The target is a fungal calmodulin, a two-lobed protein of a family known for sensing calcium. The site spans both lobes: a hydrophobic, phenylalanine-rich surface bordered by glutamates in the C-terminal lobe, and a smaller patch in the N-terminal lobe. The binder is a 90-residue miniprotein with four helices at the interface.

Target sequence: MSKAPTQEQLDEWKEAFSLYDKKGNSTVSSANLGDLLRGLGQNPTQAEVAELVKDTAKSKGVPETQEFDIDFGTFLSILTRPDGFKPAGTSQEFIQGFQVFDKEGDGYISAGELRYVLTNLGEKLTEDEVNELLKEVEVGKDGRINYVDFVTVILSN

Starting binder: MKKKKKKKKRLRKQAERQLKAFRENKKKDPQIGFLNIFVLFLIYRAVNPDGSGEKELFQLLMNFYFYVDLDDEKIVDFYESRILNLIFGN

A model of the two together, with the target as the first chain:
Amino acid sequence: MSKAPTQEQLDEWKEAFSLYDKKGNSTVSSANLGDLLRGLGQNPTQAEVAELVKDTAKSKGVPETQEFDIDFGTFLSILTRPDGFKPAGTSQEFIQGFQVFDKEGDGYISAGELRYVLTNLGEKLTEDEVNELLKEVEVGKDGRINYVDFVTVILSN
Amino acid sequence: MKKKKKKKKRLRKQAERQLKAFRENKKKDPQIGFLNIFVLFLIYRAVNPDGSGEKELFQLLMNFYFYVDLDDEKIVDFYESRILNLIFGN
Repeated sequence: MSKAPTQEQLDEWKEAFSLYDKKGNSTVSSANLGDLLRGLGQNPTQAEVAELVKDTAKSKGVPETQEFDIDFGTFLSILTRPDGFKPAGTSQEFIQGFQVFDKEGDGYISAGELRYVLTNLGEKLTEDEVNELLKEVEVGKDGRINYVDFVTVILSN
Repeated sequence: MKKKKKKKKRLRKQAERQLKAFRENKKKDPQIGFLNIFVLFLIYRAVNPDGSGEKELFQLLMNFYFYVDLDDEKIVDFYESRILNLIFGN
């Protein structure tokens, strides 16, 4: 059972909505619904967004073959729908991001390899910065990080 | 001196570096852009050991990485502001 939203949440949601209100008339295009939901922390699939758009068009008595405007009240109903904010069961995207660094393909990366990557690739961190941040990841006795478990634990909370 | 406040300021600067780098890296090499996102999550944990907003930040970061058009400056600015607010609480 989701809680009723706080006033802080409603204000945040209205602010996000207004970013997509290109006409300045308190509506957003149905074409932006997916991006707006994702900006507020939901993770609908493309098919789920298409179904939401289809259902909304039917409810308004408008053709779904074109973009149509969604007012804030209608958007709020969509945003607060049952299971809209459900925890993701897994985040295969995050796991896939780590897979590039998983040489053995077994769901683990070496802490040493992660340290190398963080200090030598991308926005390079100093060794001290890496030491500080890697305290936030559990490293097994074998010197490896179970990144699949890392993601799974985050999502199960 | 307040060590906790100094750490938070330092990590905020690091988070801002990661966000700036992400815009460029995602376009050049998405795997490197992913590292920027991963570091942002680790910064969250360093600042917020109780973890109360961890899941919300995780979802926002994944959406930012996979679904945001980085050429849309307004939406990018919204995501970056929200990410920083979730990590540091303004």

All structures and binding effects described here are computed predictions, with none measured. Each mutant carries a pair of mutations in the binder and is compared with the working design, the best so far.

## K7→R and F38→E

K7, on helix 1, only grazes the target's E132. F38, on helix 2, rests among the target's F94, F98, L114 and F150. Swapped into the starting design, K7→R and F38→E severely impair predicted binding.

No reliable model of the complex emerges. Lysine to arginine is conservative, so the likelier cause is the glutamate, whose charge would be costly to bury among nonpolar side chains.

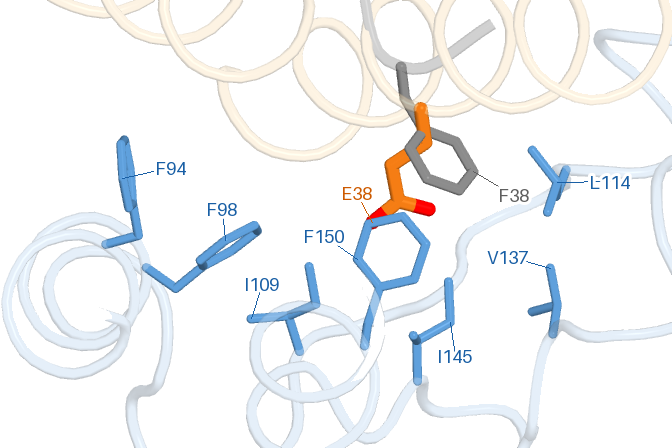
F38→E near the target's F94, F98, L114 and F150, with the old side chain gray, the new one orange and target residues blue. These views use one predicted model apiece and draw its polar contacts as dashes; the text goes by what most predictions agree on, which may be fewer bonds.

## L42→W and Y67→Q

L42, on helix 2, touches the target's L133 and V137, while Y67, on helix 3, lies against the target's R38. With L42→W and Y67→Q in place, predicted binding falls sharply.

The binder's placement becomes uncertain. Tryptophan may be too large for the leucine's space, or glutamine may poorly replace a ring lying against arginine.

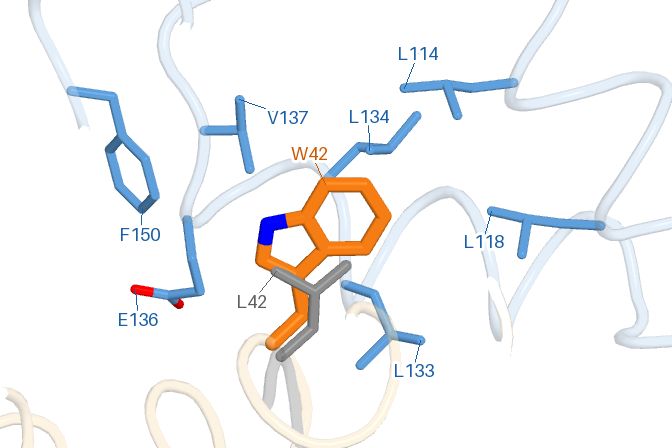
L42→W with the target's L133, V137 and F150.

## R45→H and M62→K

R45, on helix 2, hydrogen-bonds to the backbone of the target's E136 and leans on E136 and F150. M62, on helix 3, touches the target's F94. If R45→H and M62→K are applied, binding is expected to go down steeply.

Again the complex cannot be modelled with confidence. Histidine lacks arginine's reach, and lysine brings charge to a hydrophobic contact, so both may contribute.

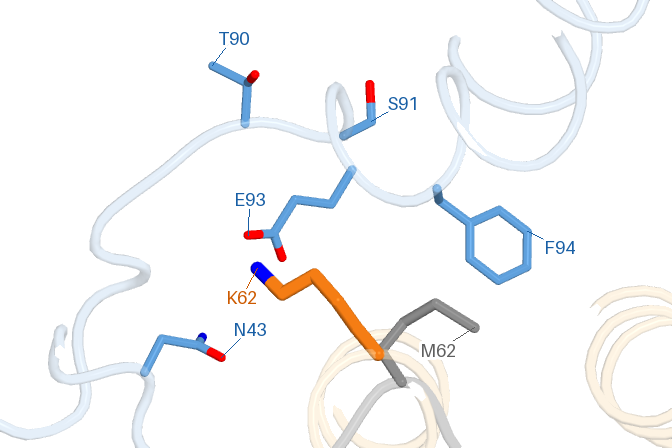
M62→K near the target's E93 and F94.

## K7→I and Q18→Y

Consider K7→I and Q18→Y on helix 1, where K7 brushes the target's E132 and Q18 rests on its E123. Predicted affinity is neither appreciably raised nor lowered.

I7 remains peripheral. Y18 keeps the contact with the target's E123, hydrogen-bonds to its backbone and reaches L125, but helix 2 loses contacts with the target's F94, L125 and V137. Gains and losses may cancel, and the starting sequence remains the working design.

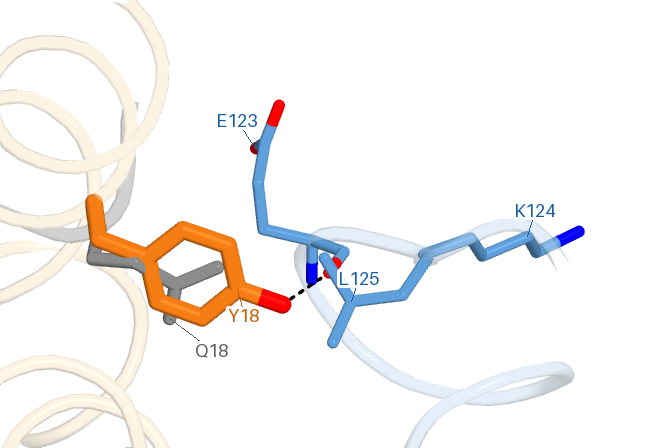
Q18→Y beside the target's E123, K124 and L125.

## L42→V and E54→V

L42 sits against the target's L133 and V137, and E54, on helix 3, against its I154. Introduced together, L42→V and E54→V weaken predicted binding.

Both valines keep those partners, and V42 adds the target's E136, while the binder's V39 and R45 lose some packing. The direct contacts do not explain the decline. Valine may fill the space less well than leucine, and its branching near the backbone is less favorable in helices.

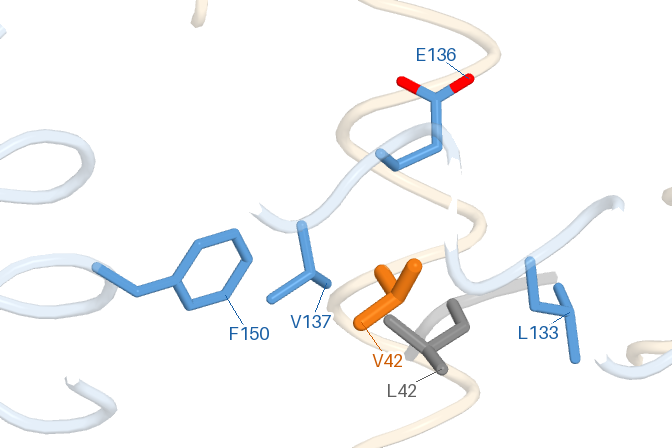
L42→V with the target's L133, E136 and V137.

## A21→V and R82→M

A21, on helix 1, touches the target's E123. R82, on helix 4, forms a salt bridge with the target's E12 and a hydrogen bond to its G39 backbone. With A21→V and R82→M, predicted binding stays about level.

V21 keeps the same partner, and M82 merely rests on the target's G39. The arginine's polar bonds therefore appear dispensable here, unless the valine compensates.

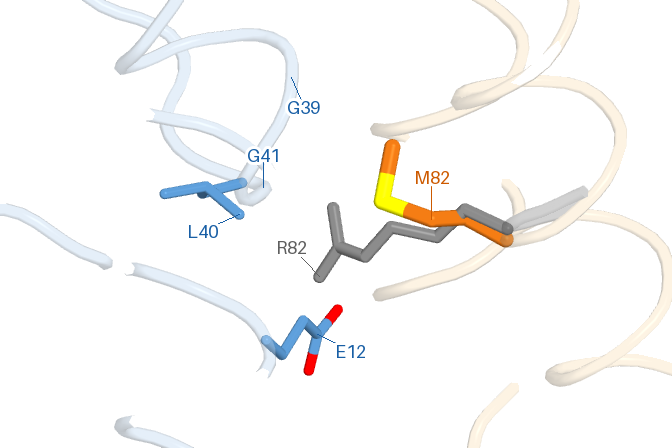
R82→M near the target's E12, G39 and L40.

## F38→W and R45→F

F38 occupies the target's hydrophobic cluster, and R45 bonds to the backbone of its E136. If F38→W and R45→F are applied, binding is predicted to go down.

W38 keeps the phenylalanine's partners. F45 touches the target's E136, F150 and I154 but cannot hydrogen-bond, and the binder's L42 and A46 lose contact with the target's V137 and E136, respectively. The missing bond, or added bulk displacing helix 2, could be responsible.

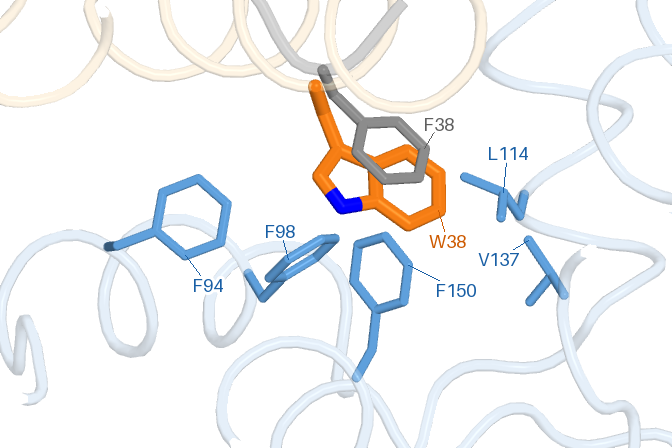
F38→W among the target's F94, F98, L114 and F150.

## N25→Q and F34→Y

Consider N25→Q and F34→Y. N25, on helix 1, scarcely reaches the target's G122, while F34, on helix 2, covers its F94, G97 and F98. Modelled affinity is essentially unchanged.

The longer Q25 hydrogen-bonds to the target's backbone at G122 and E123. Y34 bonds to the backbone of the target's E93 but leaves F98. Such bonds may add little because they replace bonds to water. Neither mutation is kept.

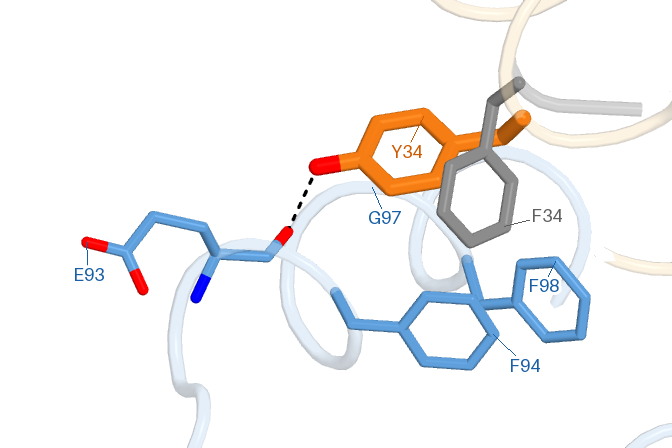
F34→Y with the target's E93, F94, G97 and F98.

## F41→H and F58→M

F41, on helix 2, meets the target's F150 and I154. F58, on helix 3, meets its F94, V151, I154 and L155. Swapped in together, F41→H and F58→M hardly alter predicted binding.

Both replacements keep their predecessors' partners. Histidine preserves a flat ring and methionine a flexible nonpolar surface, which probably suffices here. The working design stays as it is.

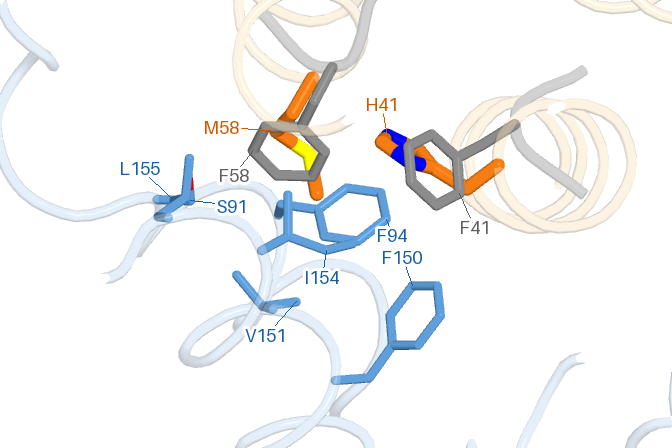
F58→M and F41→H against the target's F94, F150, V151, I154 and L155.

## K7→M and R45→Y

K7 is at the fringe, near the target's E132, whereas R45 engages its E136 and F150. With K7→M and R45→Y in place, predicted binding drops heavily.

No dependable bound arrangement is found. Since a nonpolar isoleucine is tolerated at position 7, suspicion falls on the tyrosine, whose rigid ring may be unable to follow arginine's path to the target backbone.

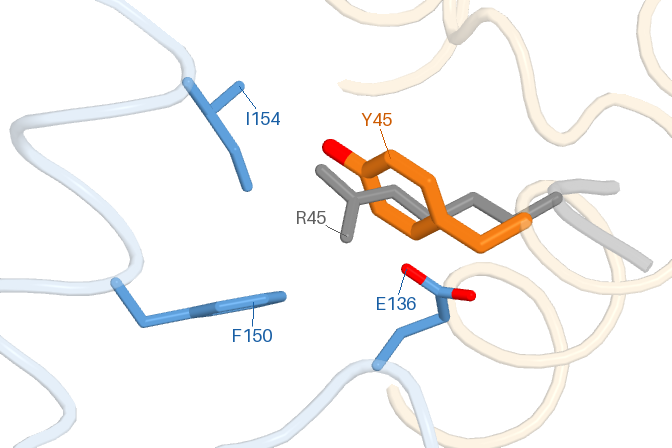
R45→Y near the target's E136, F150 and I154.

## R45→H and R82→A

R45 bonds to the target's E136 backbone, and R82 to its E12 and G39. If R45→H and R82→A are applied, binding is expected to decline.

H45 only skims the target's E136, and A82 has no lasting contact. Every mutant replacing R45 fares worse, suggesting that its reach and hydrogen bond matter, although it is never changed alone. The deeper fall when H45 accompanies K62 also hints that the lysine does harm of its own.

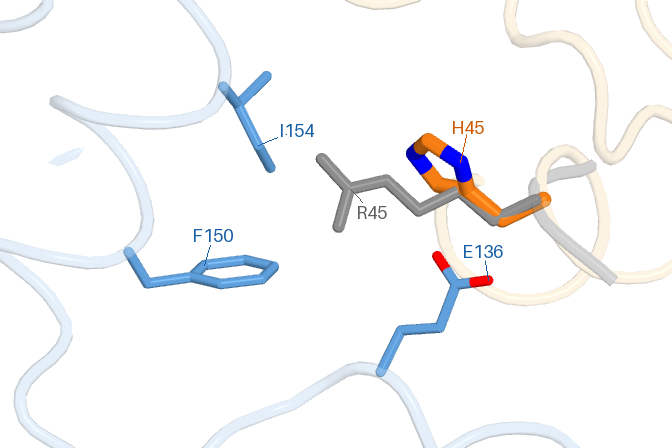
R45→H with the target's E136, F150 and I154.

## N36→F and F66→Q

Consider N36→F and F66→Q. N36, on helix 2, makes only glancing contact with the target's E123, and F66, on helix 3, lies on its E93. Predicted affinity stays much the same.

F36 finds the target's nonpolar V117 and L118, while Q66 makes no steady contact. A gain at one position may offset a loss at the other, or both may matter little. The pair is set aside.

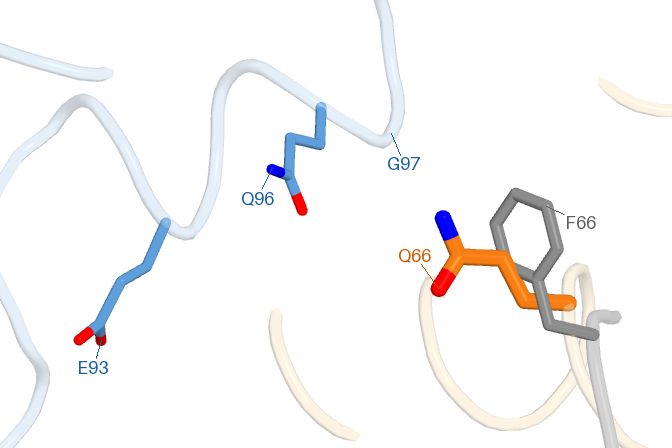
F66→Q near the target's E93, Q96 and G97.

## L11→Q and Q14→L

On helix 1, L11 lightly touches the target's E132 and L133, while Q14 rests on its L125 and hydrogen-bonds to E129. Swapped into the working design, L11→Q and Q14→L boost predicted binding.

Q11 now hydrogen-bonds to the target's E132, and L14 lies against its L125 and E129. The exchange plausibly matches each side chain to its surroundings, amide to carboxylate and leucine to leucine, though their shares cannot be separated. This mutant becomes the working design.

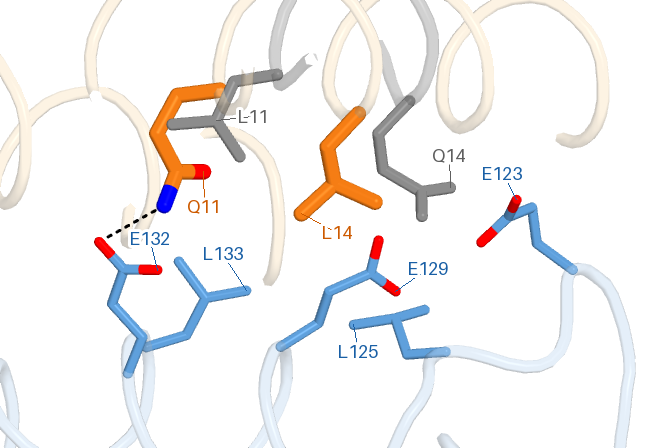
Q14→L and L11→Q facing the target's L125, E129, E132 and L133.

## L35→P and R82→F

L35, on helix 2, nestles against the target's F101 and V117. R82 bonds to the target's E12 and G39 and now touches L40. With L35→P and R82→F, predicted binding falls far below that of the working design.

The complex has no trustworthy model. Proline lacks the amide hydrogen needed within a helix and probably distorts this central one, though the ring at 82 may also contribute.

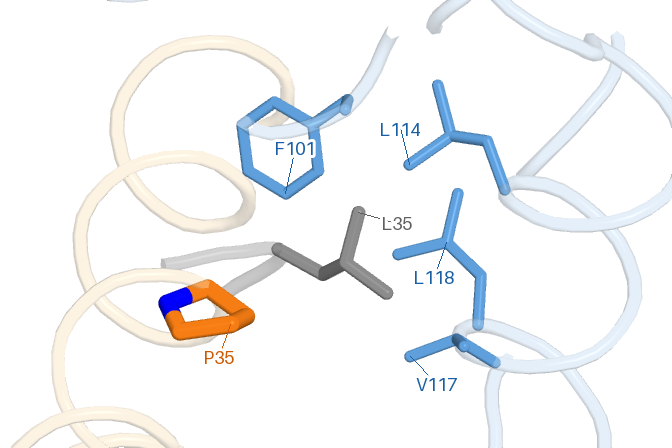
L35→P near the target's F101, L114, V117 and L118.

## Q18→H and Q59→I

In the working design, Q18 hydrogen-bonds to the target's E123. Q59, on helix 3, hydrogen-bonds to the target's N43 and touches A88. If Q18→H and Q59→I are applied, binding is predicted to go up.

H18 rests on the target's E123, and I59 meets its L155. The binder's N25 gains a hydrogen bond to E123, and its L35 reaches the target's L118. Extended hydrophobic contact around L155 is a plausible cause, but histidine may share the credit. Both mutations are carried forward.

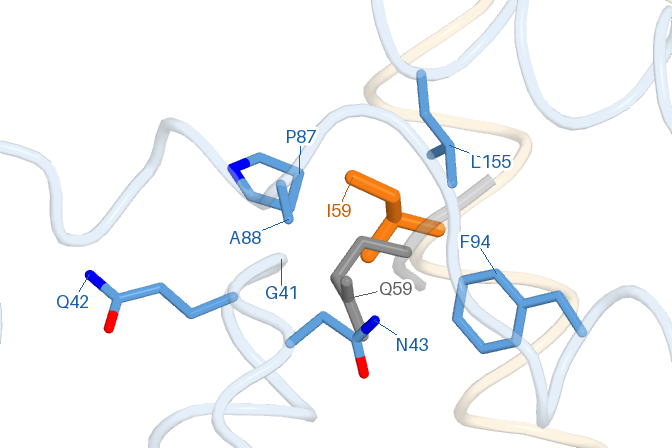
Q59→I with the target's N43, A88 and L155.

## F34→H and R82→Y

Consider F34→H and R82→Y. F34 now covers the target's G97 and F98, and R82 retains its contacts with E12, G39 and L40. Relative to the working design, predicted affinity is greatly lowered.

H34 leaves the target's F98 and bonds to its E93 backbone, while Y82 hardly reaches the target. The tolerated Y34 makes a similar shift, so these contacts alone do not explain the loss. Histidine may be too polar here, or position 82 may accept flexible methionine but not a bulky ring.

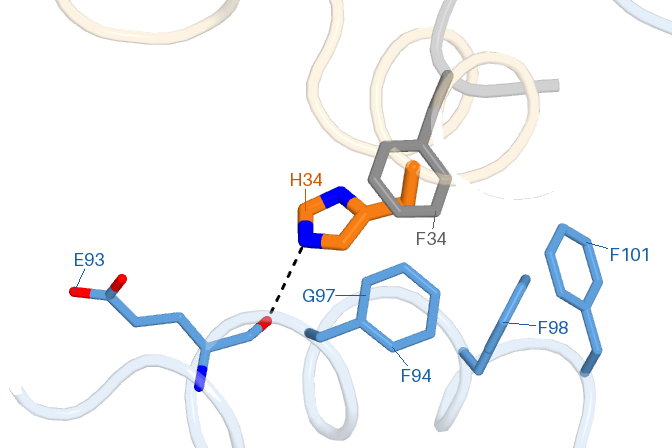
F34→H with the target's E93, F94, G97 and F98.

## Q31→E and L57→A

Q31, on helix 2, lies against the target's V100 and F101, while L57, on helix 3, has no persistent target contact. Placed in the working design, Q31→E and L57→A leave predicted binding about the same.

E31 keeps the same partners, and A57 stays clear of the target. Position 31 is presumably exposed enough for the charge to remain in water. Neither mutation is retained.

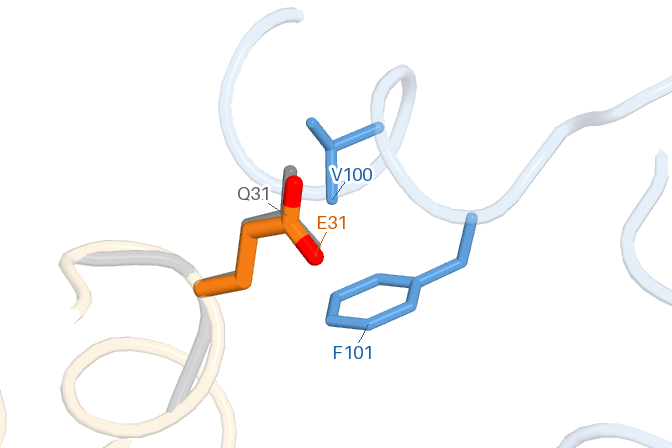
Q31→E beside the target's V100 and F101.

## The resulting design

The best design overall carries L11→Q, Q14→L, Q18→H and Q59→I. Its interface is modelled with confidence, and its predicted binding is far better than that of the starting binder.

Final binder: MKKKKKKKKRQRKLAERHLKAFRENKKKDPQIGFLNIFVLFLIYRAVNPDGSGEKELFILLMNFYFYVDLDDEKIVDFYESRILNLIFGN

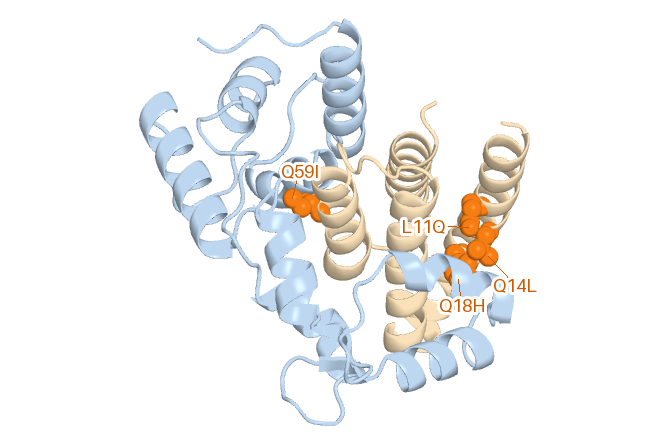
The final complex, with the target pale blue, the binder pale orange and the side chains that differ from the start as orange spheres.

Because mutations come in pairs, preferences at single positions are inferences. The predictions favor an unbroken helix 2 laying F34, L35, F38 and L42 on the target's hydrophobic surface, with R45 reaching the target's E136 backbone. On helix 3 they favor nonpolar side chains at 58, 59 and 62, facing the target's F94 and L155. On helix 1 they favor glutamine at 11 for the target's E132, leucine at 14 for its L125, and histidine at 18 beside its E123. Helix 4 contacts the N-terminal lobe, where arginine or methionine serves at 82.

The predictions disfavor charge at binder positions 38 and 62, proline at 35, size changes at 38 and 42, and rings at 45 and 82. Extra hydrogen bonds at the rim bring no dependable predicted gain, while nonpolar side chains of fitting size at the center appear to carry the interface.